Antibody Fv variants against isocitrate lyase

The target is isocitrate lyase: MIGVGNGVRVYLACGVTDMRKGISGLAALAQDRLRQDPTSGALFAFRGRRGDRIKILTWDGQGFCLYYKVLETGRFPWPSPAEGVARLTAAQMAMLWEGIDWRRPSWSAPPSRVA

The starting antibody Fv is: VH: EVQLVESGGGLVQPGGSLRLSCAASGFTFEKYSMNWVRQAPGKGLEWVGEIKNKAQGGTTHYAESVKGRFTISRDDSKNSLYLQMNSLKTEDTAVYYCARFGGYLDQGFPIPPLDSPWGQGTTVTVSS VL: DIVMTQTPLSLSVTPGQPASISCKSSQSLLDSNGDTLLNWVLQKPGQSPQRLIYEVSNRSFGVPDRFSGSGSGTDFTLKISRVEAEDVGVYYCMQSLRPPTFGQGTKLEIK

The predicted pose of the binder on its target:
Amino acid sequence: MIGVGNGVRVYLACGVTDMRKGISGLAALAQDRLRQDPTSGALFAFRGRRGDRIKILTWDGQGFCLYYKVLETGRFPWPSPAEGVARLTAAQMAMLWEGIDWRRPSWSAPPSRVA
Amino acid sequence: EVQLVESGGGLVQPGGSLRLSCAASGFTFEKYSMNWVRQAPGKGLEWVGEIKNKAQGGTTHYAESVKGRFTISRDDSKNSLYLQMNSLKTEDTAVYYCARFGGYLDQGFPIPPLDSPWGQGTTVTVSS
Amino acid sequence: DIVMTQTPLSLSVTPGQPASISCKSSQSLLDSNGDTLLNWVLQKPGQSPQRLIYEVSNRSFGVPDRFSGSGSGTDFTLKISRVEAEDVGVYYCMQSLRPPTFGQGTKLEIK
């Protein structure tokens, strides 16, 4: 399980990412499309067109780590814009990775919007 | 291309009224809070007020100097922001900008304010 | 309510030399998501304002990397590593945690 510290920034690439991309391709996306330093220690998450696959790129101080998860059933929830970035807290990223949808408690309002 | 364009400025006497408009394009206007900022000749930037998006209740907030005299509204179907200015004073003379500062939530995902457009401004002159 | 205080209010710099502008807020700018909502805005002569930096240290699109922001808590700094003639104008810090407020501005001139 990837360790996500409280101070670690988490960026989701909105839209569809080609899941054939490896470390160098995803690092280029973080730099060019998300405008973030891929060696900053932040987590960069990317989802494929079918929604069942997620890749998470991070620099650990010595090298890039790439975490790849394929769901047996279902899809990862993802922002609707075709491009851009969403920023998650460490807790939200952990829930996303574990398949817990923090957005959809059917009984309570979503968390306050952020600005 | 993201764009904000103000209009409606002009010369008005003290005690008069004027309505400013701001036309937005190139982004999903309804998702954002919007702001008015003014700049008196030779002075710094002064926030005038804001209107929240519909999901936040469309509430408005105003600087104390304009409270009770100015009203901000929006029409999301026309991608437009408005500033109704009543009981104008000479100290209201300024260039008025519309601006977008914050991000928004998309299906519970926080979208940061990756850009922050400002209009070119419209000049309001209050003098007798 | 959040007061933003800038120092210095005027700065005259020889081209190629560094410049530094300080901004202090009267209270924390940290939001509920752990983001610090401090921005830097530049108004060049005869132009409308444009944002340079958001969330303390993130450069807006098209902003040269000679501009950098830093700080935490209530103390923030904008640095220009090598000032160029096109950098003249008035620099404002601005908080966006509550209804926005601006610092008084720092006029940057080339000497």
């Amino acid at each position: 399980m990837i360790g996500v510290g409280n101070g670690v920034r988490v960026y989701l690439a909105c839209g569809v990412t080609d899941m054939r991309k490896g470390i160098s391709g995803l690092a280029a996306l973080a730099q060019d499309r998300l405008r973030q330093d891929p060696t900053s220690g932040a987590l960069f998450a990317f989802r494929g067109r079918r929604g069942d696959r997620i890749k998470i790129l991070t620099w650990d101080g010595q090298g890039f780590c790439l975490y790849y998860k394929v769901l047996e059933t279902g899809r990862f929830p993802w922002p609707s814009p075709a491009e851009g970035v969403a920023r998650l807290t460490a807790a939200q990223m952990a829930m996303l990775w574990e398949g817990i949808d923090w957005r959809r408690p059917s009984w309570s309002a979503p968390p306050s919007r952020v600005a | 291309e993201v764009q904000l364009v103000e209009s409606g400025g002009g010369l008005v006497q003290p005690g008069g009224s004027l309505r400013l408009s701001c036309a937005a394009s190139g982004f999903t206007f309804e998702k954002y809070s919007m702001n008015w900022v003014r700049q008196a000749p030779g002075k710094g930037l002064e926030w005038v007020g804001e209107i929240k998006n519909k999901a936040q209740g469309g509430t408005t907030h105003y600087a104390e100097s304009v409270k009770g005299r100015f009203t901000i509204s929006r029409d999301d179907s026309k991608n437009s922001l408005y500033l109704q200015m009543n009981s104008l004073k000479t100290e209201d003379t300024a260039v008025y900008y519309c601006a977008r500062f914050g991000g928004y939530l998309d299906q519970g995902f926080p979208i940061p304010p990756l850009d922050s457009p400002w209009g070119q401004g419209t000049t309001v002159t209050v003098s007798s | 309510d959040i007061v933003m205080t800038q120092t210095p209010l005027s700065l005259s710099v020889t081209p190629g030399q560094p410049a530094s502008i300080s901004c202090k807020s009267s209270q924390s700018l940290l939001d509920s998501n752990g983001d610090t909502l401090l921005n830097w805005v530049l108004q060049k002569p005869g132009q409308s304002p444009q944002r340079l930096i958001y969330e303390v240290s993130n450069r807006s699109f098209g902003v040269p990397d000679r501009f950098s922001g830093s700080g935490s808590g209530t103390d923030f700094t904008l640095k220009i590593s090598r000032v160029e003639a096109e950098d003249v104008g008035v620099y404002y810090c601005m908080q966006s945690l509550r209804p926005p407020t601006f610092g008084q501005g720092t006029k940057l001139e080339i000497k």

All structures and outcomes here come from computer prediction, and none has been confirmed by experiment.

Round 1. The heavy-chain swap p.Asp106Ser (numbered sequentially along each chain) is predicted to be very harmful. In the starting design, this CDR-H3 aspartate hydrogen-bonds to both the backbone and the side chain of target Ser80 and rests against target Pro81. With serine, the antibody cannot be placed reliably on the target, so there are no new contacts to inspect. Serine is shorter and uncharged, and it probably cannot reproduce the carboxylate's hydrogen bonds.

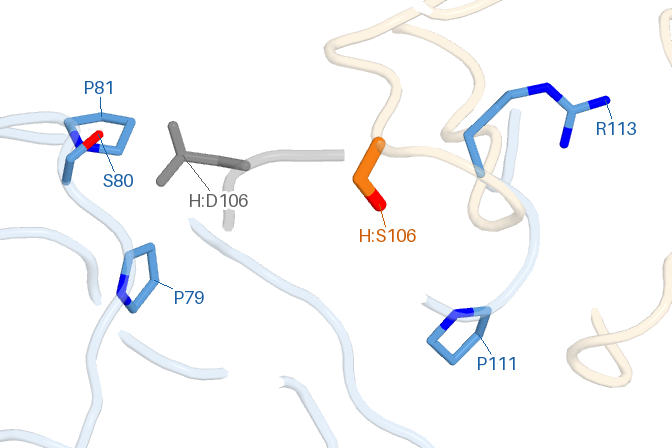
Heavy-chain p.Asp106Ser is overlaid on the earlier pose near target Pro79, Ser80 and Pro81, with the old side chain in gray, the new one in orange and target residues in blue. Each close-up shows one of several predicted models, with close polar atoms joined by dashes; the text goes by what most predictions agree on, which may be fewer bonds.

Round 2. With heavy-chain p.Gly102Trp/p.Asp106Phe, predicted affinity decreases sharply. Gly102, also in CDR-H3, has no stable contact with the target, and the variant has no trustworthy binding geometry. A phenylalanine side chain cannot hydrogen-bond to target Ser80, and a tryptophan in place of glycine could distort the antibody loop. Either swap or both may be responsible.

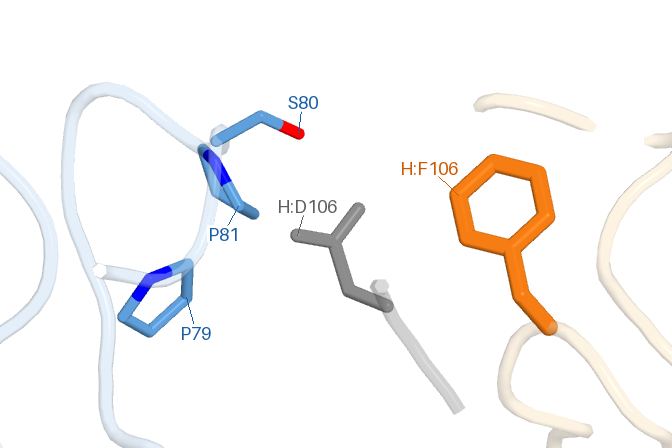
Heavy-chain p.Asp106Phe is superimposed on the earlier pose beside target Pro79, Ser80 and Pro81.

Round 3. Heavy-chain p.Phe109Ile is predicted to weaken binding greatly. The CDR-H3 phenylalanine sits in a largely hydrophobic pocket formed by target Leu12, Pro77, Trp78, Pro79, Leu88, Trp102 and Arg103. The isoleucine variant gives no dependable model of the complex. Hydrophobicity alone seems insufficient here, as a smaller, branched side chain is unlikely to fill the space occupied by a flat aromatic ring.

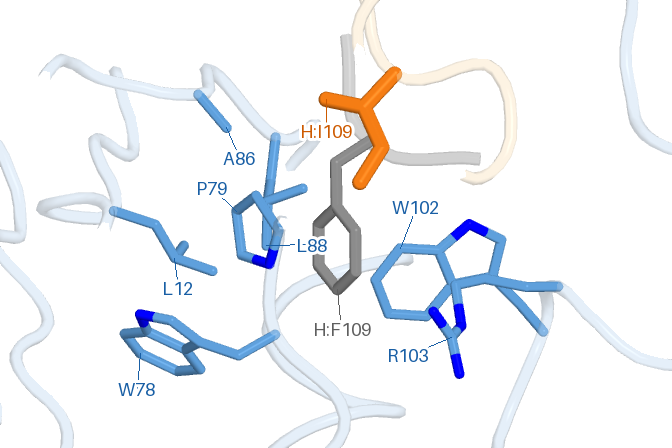
Heavy-chain p.Phe109Ile is drawn on the earlier pose among target Leu12, Trp78, Pro79, Leu88 and Trp102.

Round 4. Heavy-chain p.Asp106Glu comes out far behind the starting design in the prediction. Glutamate keeps the carboxylate that aspartate offers to target Ser80 but adds a methylene group, and the antibody's placement becomes uncertain. This suggests that the reach of the side chain matters, and that preserving its charge is not enough.

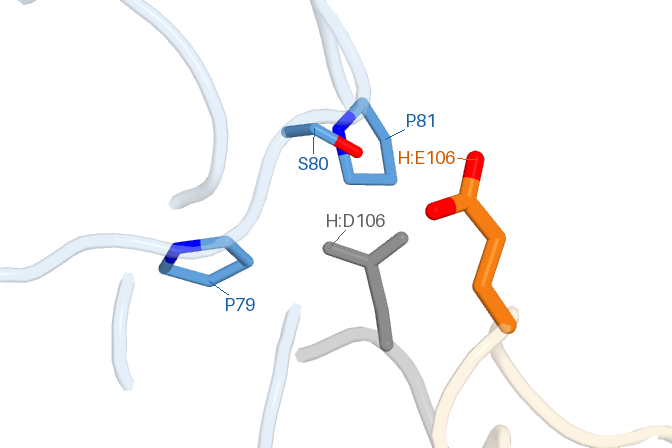
Heavy-chain p.Asp106Glu is overlaid on the earlier pose next to target Pro79, Ser80 and Pro81.

Round 5. The modelled interface improves greatly with heavy-chain p.Pro112Leu. Proline at this CDR-H3 position lies against target Val85, Ala86 and Arg87, all in a strand. Leucine still touches Val85 and Arg87, reaches target Tyr11, and forms a backbone-to-backbone hydrogen bond with Val85. Proline lacks an amide hydrogen, so a likely explanation is that the swap supplies a donor for pairing with the strand. The antibody also shifts: heavy-chain Ile111 moves from target Ala86 to Pro79, and heavy-chain Leu114 leaves target Val85. The swap is carried forward.

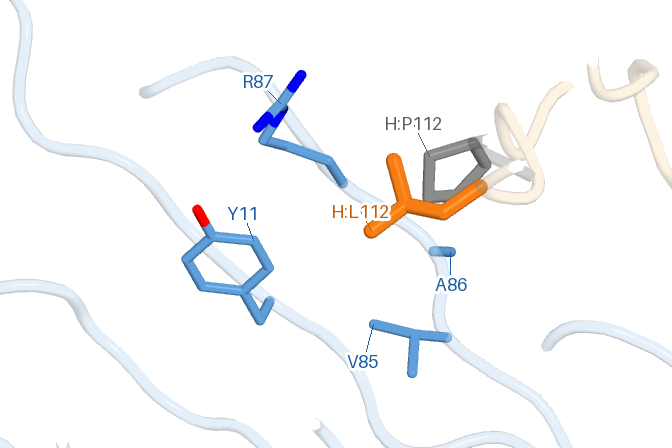
Heavy-chain p.Pro112Leu is shown with target Tyr11, Val85, Ala86 and Arg87.

Round 6. Heavy-chain p.Gln107Gly/p.Leu112Tyr is predicted to be very harmful relative to the best design so far. Gln107 in CDR-H3 only grazes target Trp78, Ser80 and Arg103, and glycine keeps just a faint contact with Arg103. Tyrosine preserves the backbone bond to target Val85 and the contact with Arg87, but it loses leucine's packing against target Tyr11 and Val85 as the antibody moves. The larger ring may fit poorly, or glycine may loosen the loop, and this pair cannot separate the two.

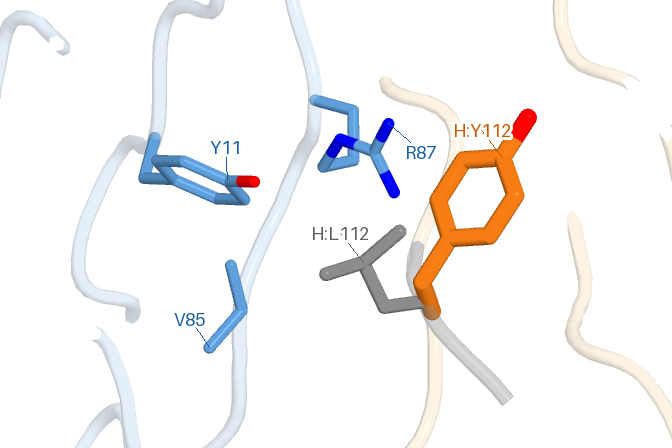
Heavy-chain p.Leu112Tyr appears beside target Tyr11, Val85 and Arg87.

Round 7. Predicted affinity decreases steeply with heavy-chain p.Gly102Tyr/p.Asp106Leu. Gly102 still has no lasting target contact, whereas Asp106 hydrogen-bonds to target Ser80 and lies against both Ser80 and Pro81. No reliable arrangement emerges for the variant. Leucine resembles aspartate in shape but is nonpolar, so lost hydrogen bonds are a plausible cause, although the added bulk at position 102 may contribute.

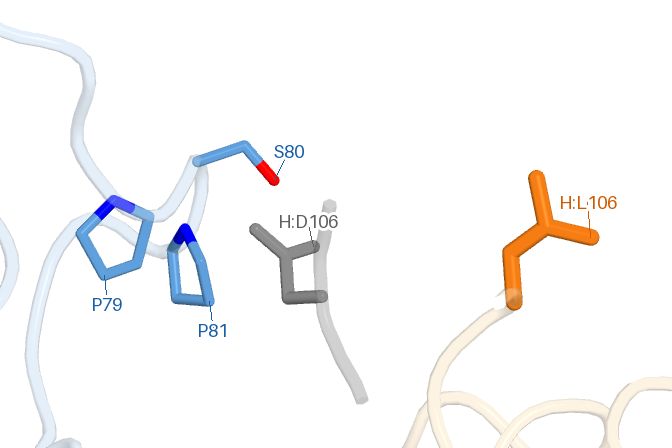
Heavy-chain p.Asp106Leu is superimposed on the earlier pose with target Pro79, Ser80 and Pro81.

Round 8. Heavy-chain p.Gln56Leu, in CDR-H2, is predicted to be harmless but brings no gain. Neither glutamine nor leucine engages the target consistently, which probably explains why polarity matters little here. Heavy-chain Leu114 regains its contact with target Val85 without evident benefit, and the swap is not kept.

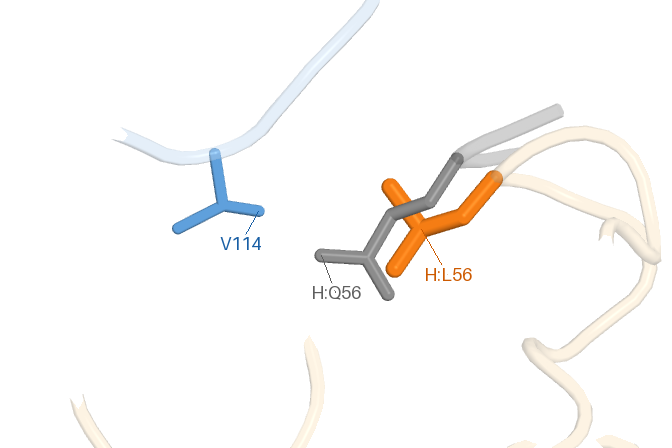
Heavy-chain p.Gln56Leu is shown with target Val114.

Round 9. Heavy-chain p.Asp106Glu, now in the design carrying Leu112, is again predicted to weaken binding severely. Where aspartate holds target Ser80 and Pro81, the glutamate variant cannot be positioned with any certainty. The added backbone bond at heavy-chain position 112 apparently does not compensate for the longer acid.

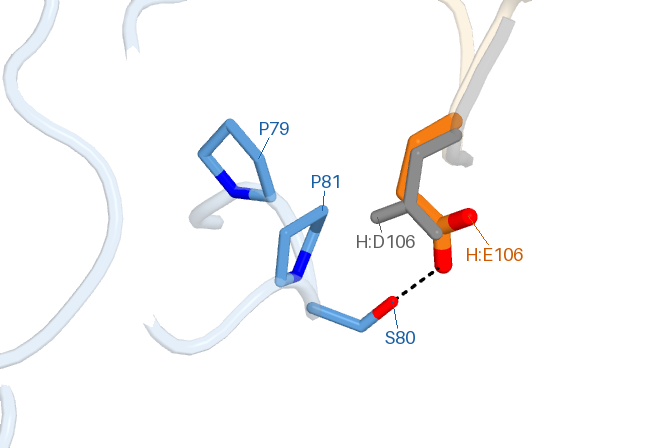
Heavy-chain p.Asp106Glu is drawn near target Pro79, Ser80 and Pro81.

Round 10. Heavy-chain p.Pro110Trp comes out ahead in the prediction. Both residues at this CDR-H3 position make a backbone-to-backbone hydrogen bond with target Arg87. Tryptophan gives up proline's contact with target Ala109 and gains none of its own, so its direct contacts do not explain the result. The benefit may come from an adjustment of the loop: heavy-chain Gln107 gains a hydrogen bond to target Ser80, Ile111 meets target Pro81 as Asp106 leaves it, and Leu114 settles against target Val85. Trp110 joins Leu112 in the best design so far.

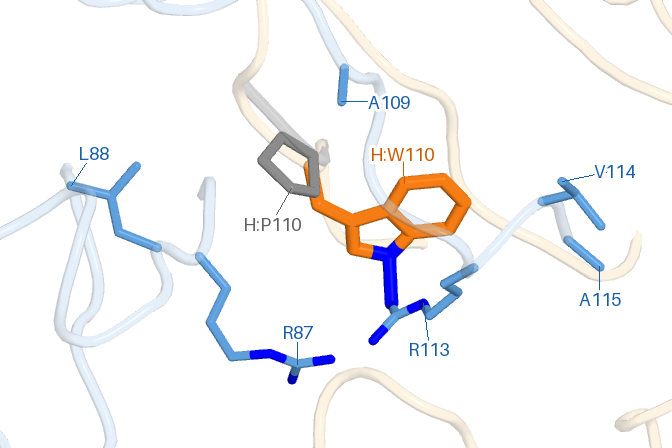
Heavy-chain p.Pro110Trp appears with target Arg87, Leu88, Ala109 and Arg113.

Round 11. Predicted affinity is essentially unchanged by light-chain p.Asp35Asn. The CDR-L1 aspartate forms salt bridges with target Arg9 and Arg87, while asparagine, in a shifted pose, hydrogen-bonds to Arg87. A neutral polar partner thus seems adequate, perhaps because salt bridges near solvent often contribute little net energy. Aspartate stays.

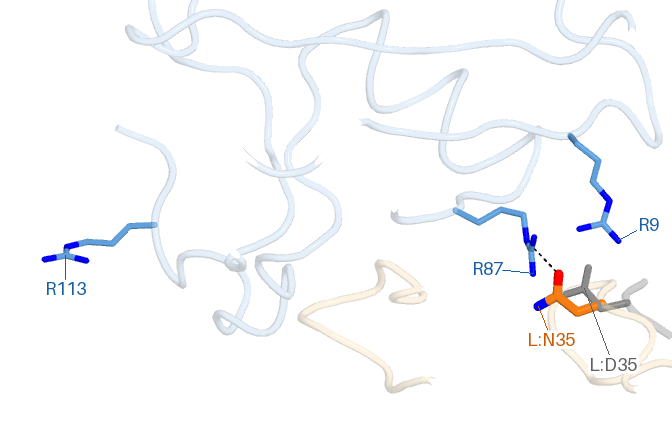
Light-chain p.Asp35Asn is shown with target Arg9, Arg87 and Arg113.

Round 12. The combination heavy-chain p.Gln107Gly/light-chain p.Phe61Ser is predicted to be harmless, with no advantage. By now Gln107 hydrogen-bonds to target Ser80 and Arg103 and leans on Arg103. Glycine loses these contacts, and heavy-chain Asp106 also loses its packing against target Ser80. In CDR-L2, phenylalanine and serine alike only brush target Arg35. Unless the swaps offset each other, the glutamine's bonds are dispensable. That points toward the tyrosine as the problem in round 6, although the background there is different. Neither swap is retained.

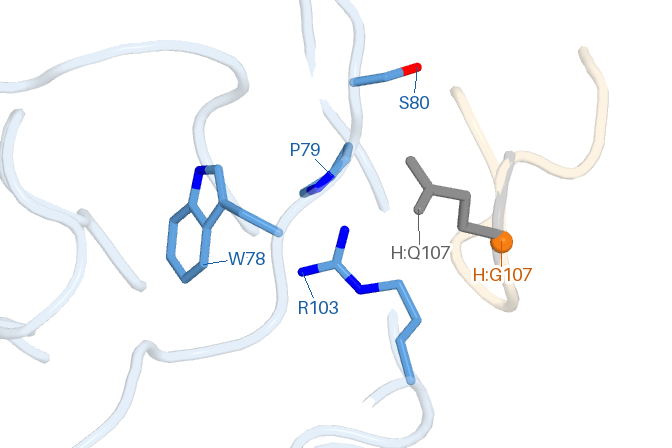
Heavy-chain p.Gln107Gly is drawn with target Trp78, Pro79, Ser80 and Arg103.

Round 13. With heavy-chain p.Asp106Glu/light-chain p.Ser60Gly, the modelled interface deteriorates. This time glutamate reproduces aspartate's hydrogen bonds and packing with target Ser80, but neighbouring heavy-chain Gln107 loses its bond to that serine. In CDR-L2, the backbone hydrogen bond from Ser60 to target Arg35 fades to a marginal contact with glycine. The longer acid may disturb its surroundings even when it reaches its partner, which would fit rounds 4 and 9, but the light-chain swap could share the blame.

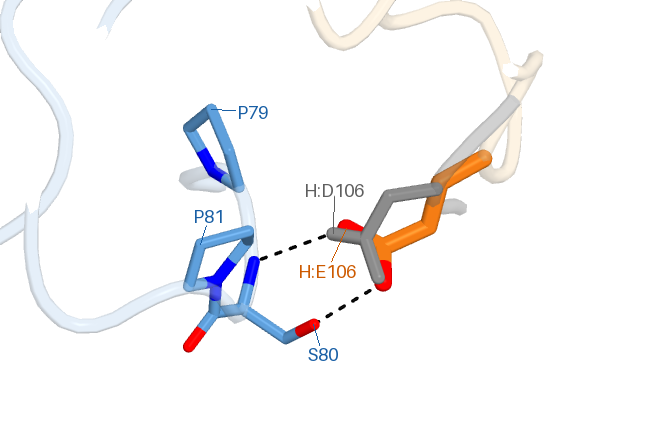
Heavy-chain p.Asp106Glu appears alongside target Pro79, Ser80 and Pro81.

Round 14. Light-chain p.Gly34Arg/p.Glu55Tyr is predicted to strengthen binding. Gly34 in CDR-L1 has no persistent target contact, whereas arginine lies against target Gly7, hydrogen-bonds to its backbone, and uses its own backbone to bond with target Arg9. In CDR-L2, Glu55 gives up salt bridges to target Arg9 and Arg87, and tyrosine finds no regular partner. As the antibody repositions, light-chain Asn33 gains packing and a backbone hydrogen bond with target Arg87, and heavy-chain Phe109 reaches target Leu96. Meanwhile, heavy-chain Gly108 loses its backbone bond to target Gln92, and light-chain Asp35 loses its salt bridge to target Arg9. The new contacts appear to outweigh the losses, though neither swap can be credited alone. Both are carried forward.

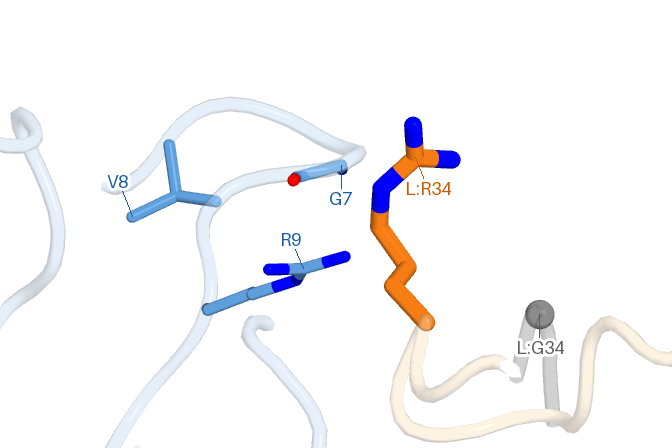
Light-chain p.Gly34Arg is shown beside target Gly7, Val8 and Arg9.

Round 15. Light-chain p.Arg34Lys comes out about level with the best design so far in the prediction. Lysine keeps the packing against target Gly7 and the backbone bond to Arg9, but not the hydrogen bond to Gly7. Contacts between heavy-chain Gln107 and target Arg103, and between heavy-chain Phe109 and target Leu96, also lapse. Arginine's extra hydrogen bond therefore seems unnecessary, with either long, basic side chain serving. Arginine stays.

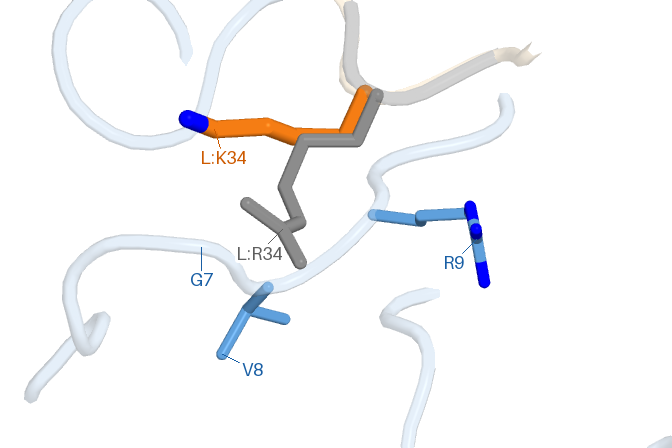
Light-chain p.Arg34Lys is drawn with target Gly7, Val8 and Arg9.

The best design overall is that of round 14, which comes out far ahead of the start in the prediction and has a confidently modelled interface. It combines heavy-chain p.Pro110Trp/p.Pro112Leu with light-chain p.Gly34Arg/p.Glu55Tyr: VH: EVQLVESGGGLVQPGGSLRLSCAASGFTFEKYSMNWVRQAPGKGLEWVGEIKNKAQGGTTHYAESVKGRFTISRDDSKNSLYLQMNSLKTEDTAVYYCARFGGYLDQGFWILPLDSPWGQGTTVTVSS VL: DIVMTQTPLSLSVTPGQPASISCKSSQSLLDSNRDTLLNWVLQKPGQSPQRLIYYVSNRSFGVPDRFSGSGSGTDFTLKISRVEAEDVGVYYCMQSLRPPTFGQGTKLEIK

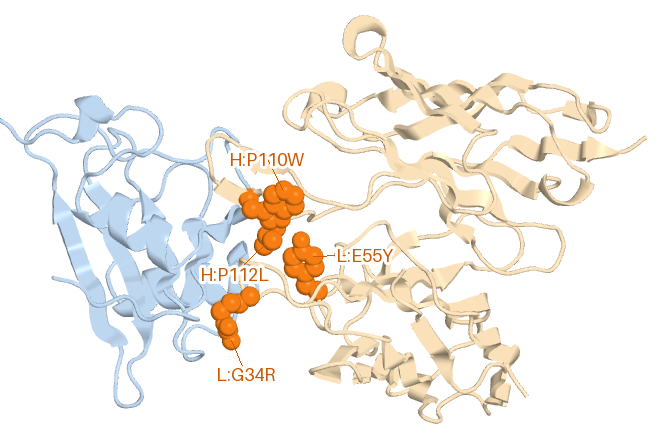
The final complex is shown with the target in pale blue, the antibody in pale orange, and the side chains that differ from the start as orange spheres.

Against this target, the predictions favor an interface carried mainly by heavy-chain CDR-H3. Position 106 calls for aspartate, a short hydrogen-bond acceptor facing target Ser80, and position 109 for phenylalanine, whose ring fills the pocket around target Trp78 and Trp102. Heavy-chain positions 110 and 112 pair through their backbones with target Arg87 and Val85. Leucine suits 112, probably because it offers both an amide hydrogen and moderate hydrophobic bulk, while the preference for tryptophan over proline at 110 may be indirect.

On the light chain, the predictions favor arginine or lysine at 34 beside target Gly7, tested only together with tyrosine at 55, and aspartate or asparagine at 35 facing target Arg87. Preserving every salt bridge to the target's arginines appears unnecessary. Heavy-chain position 56 looks tolerant, as do heavy-chain 107 and light-chain 61 on less direct evidence. The changes to avoid are mainly in the heavy chain: replacing Asp106, even with glutamate, trading Phe109 for isoleucine, and placing proline or possibly tyrosine at 112. Large aromatics at heavy-chain 102 remain unresolved, because they appear only alongside the loss of Asp106.